The starting design was an antibody Fv modelled with its loops against a largely helical face of a bacterial transporter, or possibly one domain of that protein.

Target sequence: MIVQQNNPLHGIKLEQILIQLEAKIGWQEMAIRIPINCFKSDPSVKSSLKFLRRTPWARAKVEALYLEVIL

Starting design: VH: QVQLVQSGAEVKKPGASVKVSCKASGYTFTDYFMHWVRQAPGQGLEWMGYIFPENGETKYAQNFQDRVTMTRDTSISTAYMELSRLRSDDTAVYYCARGGDTEDSASFMAYWGQGTTVTVSS VL: DIVMSQSPSSLSASVGDRVTITCKSSQSLYLLVEEKNALAWYQQKPGKSPKLLIYWASSRASGVPDRFSGSGSGTDFTLTISSLQPEDFATYYCQQLYLGHTFGQGTKLEIK

A model of the two together, with the target as the first chain:
Amino acid sequence: MIVQQNNPLHGIKLEQILIQLEAKIGWQEMAIRIPINCFKSDPSVKSSLKFLRRTPWARAKVEALYLEVIL
Amino acid sequence: QVQLVQSGAEVKKPGASVKVSCKASGYTFTDYFMHWVRQAPGQGLEWMGYIFPENGETKYAQNFQDRVTMTRDTSISTAYMELSRLRSDDTAVYYCARGGDTEDSASFMAYWGQGTTVTVSS
Amino acid sequence: DIVMSQSPSSLSASVGDRVTITCKSSQSLYLLVEEKNALAWYQQKPGKSPKLLIYWASSRASGVPDRFSGSGSGTDFTLTISSLQPEDFATYYCQQLYLGHTFGQGTKLEIK
């Protein structure tokens, strides 16, 4: 399968993914599902973006969680 | 300019520990991940883990999970990698590395220390 | 775990040649939000630290000459050097960043 032809997240920004996940399941549940410090300690969209923009593996997990709970 | 200056060569016996330092300059230390990578003589590169200096979060490669500790001292812009219970096959050059300058390149190891040779022999 | 397989393990070439080095991953490296592949290429000369050449599979790092290009997507990636220079004889490594970090085993490029 060619991933680019069937990208369900096309046009969706990482910031919007975080906003929607937080609104639906909250930071506590996000931290249980993806145990990274930016979701545990003083979480915010801003601090989470800083970490996630530098960590492709963590972004991959956030993408998977979004697909599971939002789409 | 970004510089990563590592501590000097070490000779250790099996069972000992080594702690390598990496002093950073020319940038805001807490804004970038610090990676550790090693290379045994005549071998390829092996990622060991990272530390995010802002919050101290670490992630270790599975092979090192029970023996490596990565720390930092933000007051002197220095990262540390400690490897315990050394074996002869831990003989390698150990590098620290930082991501690129832009958000687009920040995940990729653009700046490297000079390397620290650790020799483990009985 | 993602396995990275480089080929060839070594090759000999002459100054001016076009060289292609390949890297295959055991699973896709494509990030859906970034729409980019989490793959890098490094150059290393004996006794020296590695040098980043290519990030996001096809973006040249700062100061890297135009003769270096990266291509590929998903699981299959290529580093091309369009016209070899004397300073290009080195070992080349690919690296995945999608699930942890894994380097390929390296490709040694030697002068013929």

Binder residues are marked HC (heavy chain) or LC (light chain), and numbering is sequential along each chain. The HC loops covered a basic and aromatic stretch of the target from K50 to W57, with HC D31, E54 and E103 supplying salt bridges. LC CDR1 reached across to target N7, L9 and E63, while LC CDR3 lay over target P56 and A60. All structures and binding outcomes here are computed predictions, not measurements.

## Round 1: HC E54Y + LC Y30G + LC V33Y

HC E54Y + LC Y30G + LC V33Y was predicted to be deleterious, so the start remained the working design. HC E54 had paired with target K50, LC Y30 had rested against target Q4, and LC V33 had nestled among target L9, L14 and I17. The variant could not be placed reliably. A lost charge pair or a crowded hydrophobic patch could be responsible, but neither was tested alone.

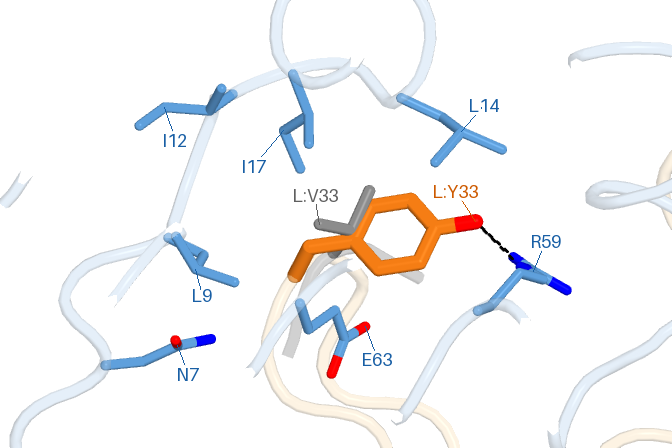
LC V33Y is shown near target L9, L14, I17 and E63, with the old side chain gray, the new one orange and target residues blue. In every panel, a dashed line is a polar contact in that particular model; some don't hold up in repeat predictions, and the text doesn't count them.

## Round 2: HC E57R + HC S107T + LC L99K

The prediction for HC E57R + HC S107T + LC L99K was deleterious, and the set was dropped. HC E57 had hydrogen-bonded to the target backbone at N37, and HC S107 had done so at R53 and R54, while LC L99 only grazed target W57. No dependable bound structure emerged. Adding positive charge may have been a poor match for this basic surface.

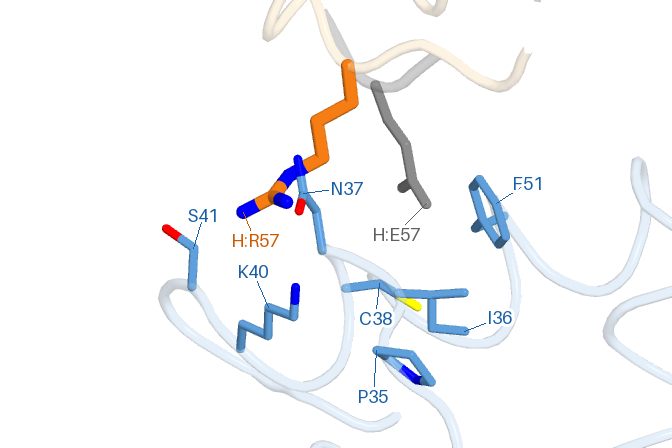
HC E57R is overlaid on the earlier design's pose near target N37, K40 and F51.

## Round 3: HC S107A

HC S107A was predicted to be beneficial and entered the working design. Alanine at this CDR3 position gave up serine's hydrogen bonds to the target backbone but stayed against target R54 and P56. LC L31 gained contact with target E63, and LC W56 shifted from target R59 to P56. Burying a hydroxyl means stripping away its water, and serine's bonds may not have repaid that cost.

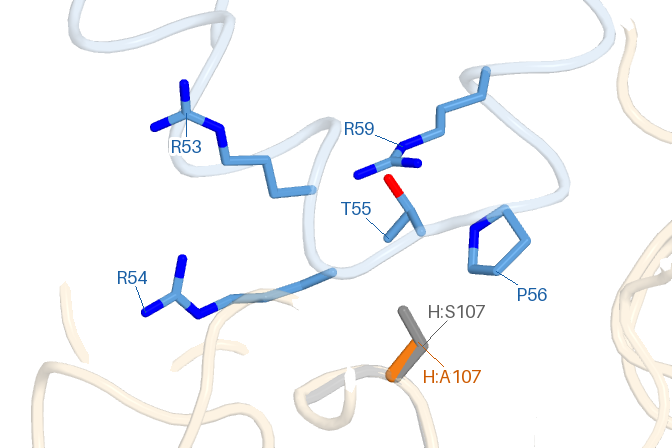
HC S107A is shown with target R53, R54 and P56.

## Round 4: HC A106L

HC A106L was predicted to be strongly beneficial and was carried forward. In CDR3, alanine had scarcely reached target R54, whereas leucine lay against it. Arginine has a long hydrocarbon stem beneath its charged tip, and covering that stem plausibly explains the gain. The improvement came despite the loss of the salt bridge from HC D31 to target K50.

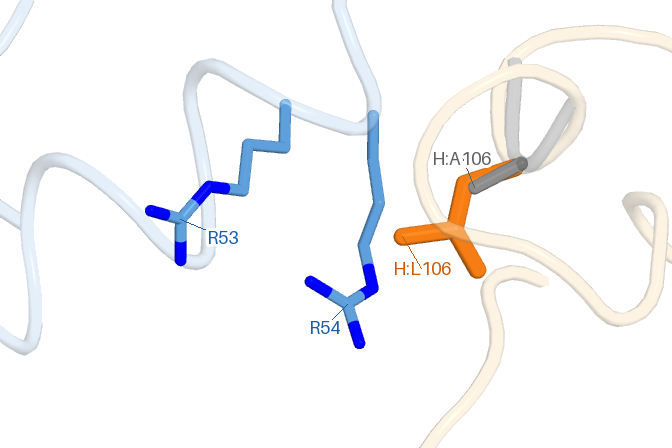
HC A106L appears beside target R53 and R54.

## Round 5: HC E103M + LC L97N + LC G100Y

Together, HC E103M + LC L97N + LC G100Y were predicted to be deleterious and were not kept. All lay in CDR3 loops. Methionine still touched target R53 but could not reproduce glutamate's salt bridge. LC N97 preserved the contact with target P56 and the backbone bond to W57, and LC Y100 made fuller contact with that tryptophan. The lost charge pair, or a polar amide against proline, may have outweighed the added packing.

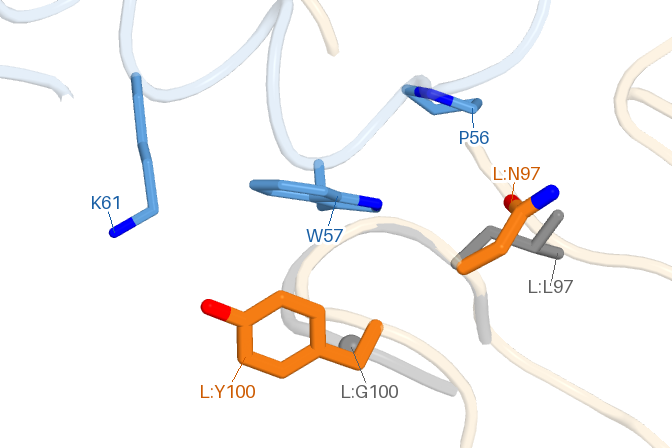
LC L97N + LC G100Y is shown with target P56, W57 and K61.

## Round 6: HC F33W + LC E35L + LC L97Y

A strongly deleterious effect was predicted for HC F33W + LC E35L + LC L97Y, leaving the working design unchanged. HC F33 had sat among target F51, R54 and T55, LC E35 had hydrogen-bonded to target N7 and H10, and LC L97 had covered target P56. The variant had no trustworthy placement, so crowding by larger rings and loss of polar bonds remained only possible explanations.

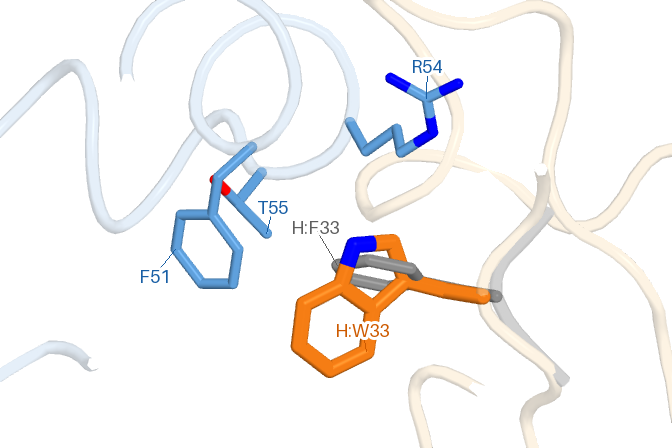
HC F33W is overlaid on the earlier design's pose beside target F51, R54 and T55.

## Round 7: HC F33Y

On its own, HC F33Y was predicted to be strongly deleterious and was discarded. The CDR1 ring still met target F51 and R54 but lost T55, and HC E57 lost its bond to the backbone of target N37. Tyrosine adds only a hydroxyl to phenylalanine, which suggests that this site had little tolerance for extra length or polarity.

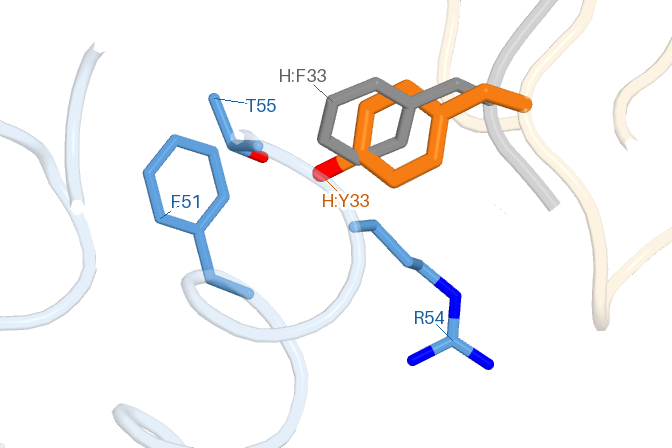
HC F33Y is shown among target F51, R54 and T55.

## Round 8: LC L32T

LC L32T was set aside after a strongly deleterious prediction. This CDR1 leucine had leaned on target N7 and L9 while its backbone hydrogen-bonded to target N7 and E63. The variant's position on the target was uncertain. Threonine is shorter, more polar and branched close to the main chain, so it may have both reduced the packing and disturbed the loop's shape.

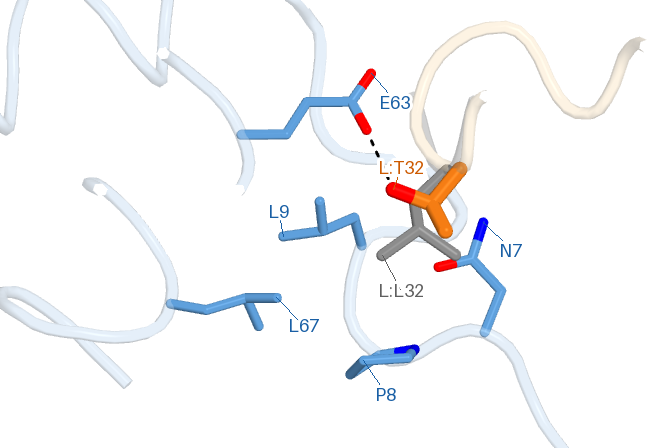
LC L32T appears with target N7, L9 and E63.

## Round 9: LC H101Y

The replacement LC H101Y was predicted to be beneficial and joined the working design. Histidine in CDR3 had only brushed target W57, whereas tyrosine settled against it. The larger ring probably covered more of the tryptophan's broad nonpolar surface.

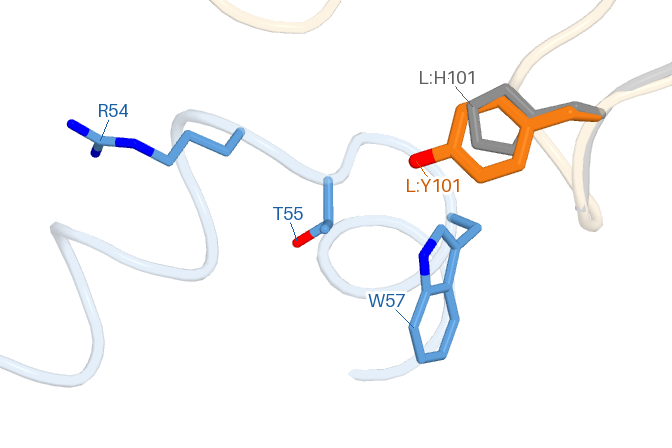
LC H101Y is shown near target R54, T55 and W57.

## Round 10: LC L31T

For LC L31T, the predicted effect was strongly deleterious, so leucine stayed. From CDR1 it had spanned target P56, R59, A60 and E63, while threonine made only glancing contact with E63. Nearby LC V33 also lost target L9, K13 and I17, suggesting that the disturbance spread along the loop. A restored salt bridge from HC D31 to target K50 and added packing of LC E34 against target R59 did not compensate.

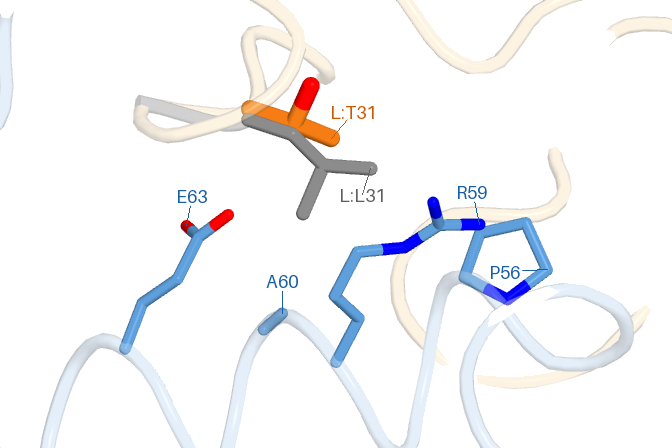
LC L31T is shown with target P56, R59, A60 and E63.

## Round 11: HC Y50L + HC E57I + LC V33I

HC Y50L + HC E57I + LC V33I was predicted to be strongly deleterious and went no further. In HC CDR2, Y50 had touched target T55, but leucine found no stable partner. HC I57 stayed beside target N37 without glutamate's hydrogen bond or its contact with target F51. LC I33, though larger than valine, lost target L9 and K13. Any of these losses may have outweighed gains such as a hydrogen bond from LC Y101 to target W57.

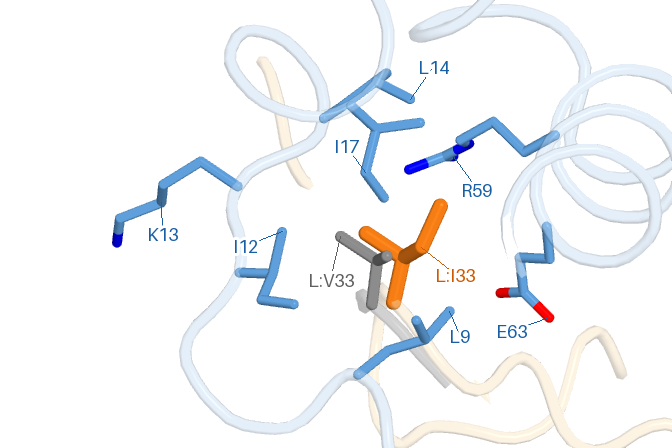
LC V33I appears among target L9, K13, L14, I17 and E63.

## Round 12: HC F52Y

HC F52Y was predicted to be neutral, and the working design kept phenylalanine. That CDR2 ring had only skimmed target K50 and R54, whereas tyrosine made firmer contact with target F51 and R54. The contacts did not explain why the closer fit brought no advantage.

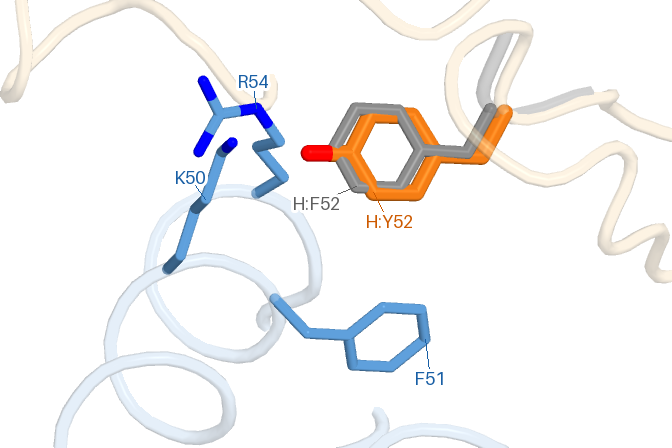
HC F52Y is shown beside target K50, F51 and R54.

## Round 13: HC F33L + LC W56Y + LC L99D

The combination HC F33L + LC W56Y + LC L99D was predicted to be beneficial and was adopted whole. HC L33 retained target R54 but gave up F51 and T55. In CDR2, LC Y56 exchanged tryptophan's contact with target P56 for a hydrogen bond to target R59. LC D99, like the leucine before it, hardly reached target W57, though its charge may have suited the basic surface.

Elsewhere, HC D31 regained its salt bridge to target K50, HC Y50 hydrogen-bonded to target W57, and HC F52 met target F51, while LC L31 lost much of its packing. A smaller residue at HC 33 may have let its neighbours settle closer, but no single replacement could be credited.

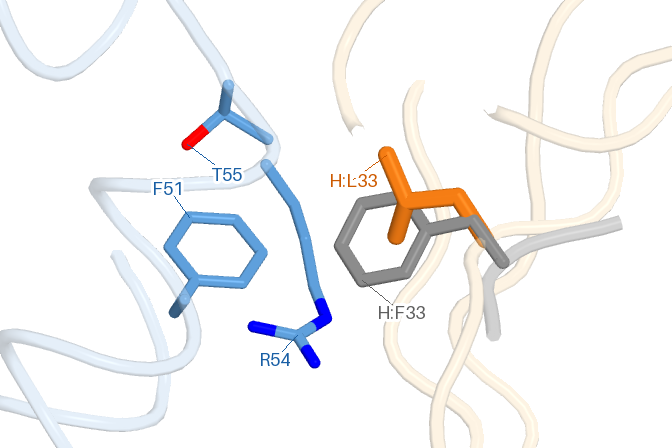
HC F33L is shown with target F51, R54 and T55.

## Round 14: LC G100F

A neutral outcome was predicted for LC G100F, which was not retained. Phenylalanine lay against target W57, which the CDR3 glycine had barely reached, but HC K59 lost its own contact with that tryptophan. One interaction may simply have replaced another.

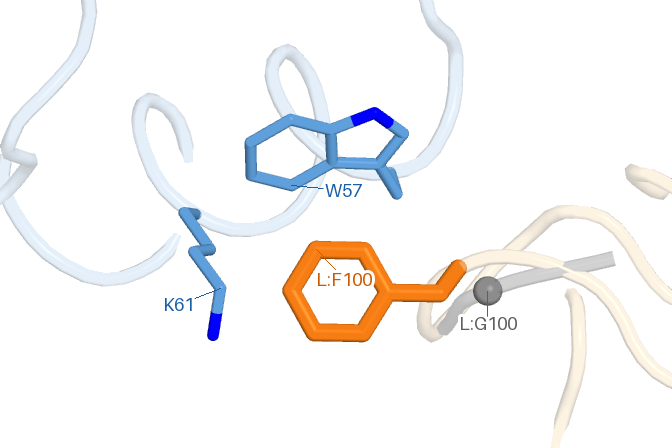
LC G100F appears near target W57 and K61.

## Round 15: HC E54D + HC T102D + LC E35K

HC E54D + HC T102D + LC E35K was predicted to be neutral, so the working design stood. The shorter HC D54 preserved the salt bridge to target K50, and HC 102 had no lasting target contact before or after. LC K35 lost the bond to target N7 but kept one to H10 and also rested against that histidine. The effects may each have been small, or may have cancelled.

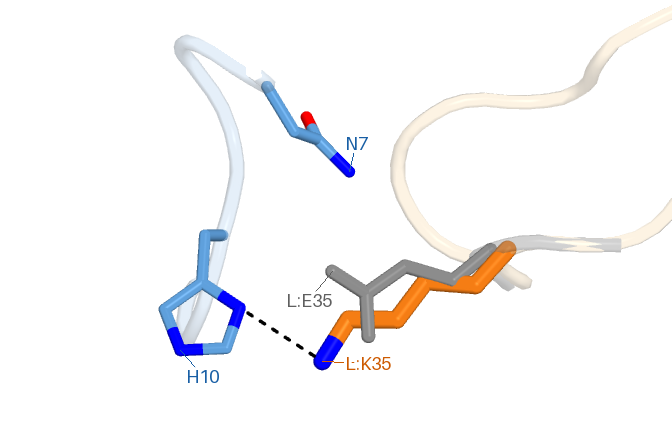
LC E35K is shown beside target N7 and H10.

## The best design and what the target favored

The best design was the one from round 13, carrying HC F33L + HC A106L + HC S107A + LC W56Y + LC L99D + LC H101Y. It was predicted to bind far better than the start, and its interface was modelled with confidence.

Final design: VH: QVQLVQSGAEVKKPGASVKVSCKASGYTFTDYLMHWVRQAPGQGLEWMGYIFPENGETKYAQNFQDRVTMTRDTSISTAYMELSRLRSDDTAVYYCARGGDTEDSLAFMAYWGQGTTVTVSS VL: DIVMSQSPSSLSASVGDRVTITCKSSQSLYLLVEEKNALAWYQQKPGKSPKLLIYYASSRASGVPDRFSGSGSGTDFTLTISSLQPEDFATYYCQQLYDGYTFGQGTKLEIK

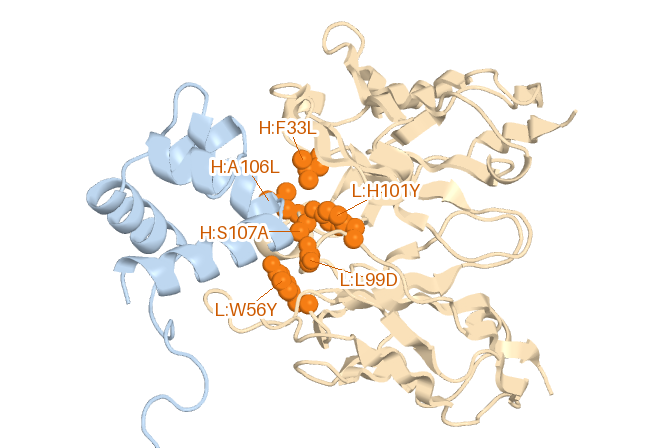
The whole final complex is shown with the target pale blue, the binder pale orange and side chains that differ from the start as orange spheres.

The predictions favored nonpolar cover over target R54, P56 and W57. The clearest support was for leucine at HC 106, followed by alanine at HC 107 and tyrosine at LC 101. Around this core, the best design placed acids against basic residues: HC D31 and E54 at target K50, HC E103 at target R53, and LC E34 at target R59. HC Y50, HC E57 and LC Y56 added hydrogen bonds, although those positions were varied only in combinations.

In LC CDR1, the predictions favored leucine over threonine at both 31 and 32. Valine at LC 33 met the patch around target L9 and L14, and the sets that enlarged it fared worse. The predictions also argued against anything larger or more polar than phenylalanine at HC 33, where leucine was accommodated, and against sets that removed the acid at HC 54, 57 or 103. Extra aromatic contact at HC 52 or LC 100 was tolerated but brought no expected gain in binding.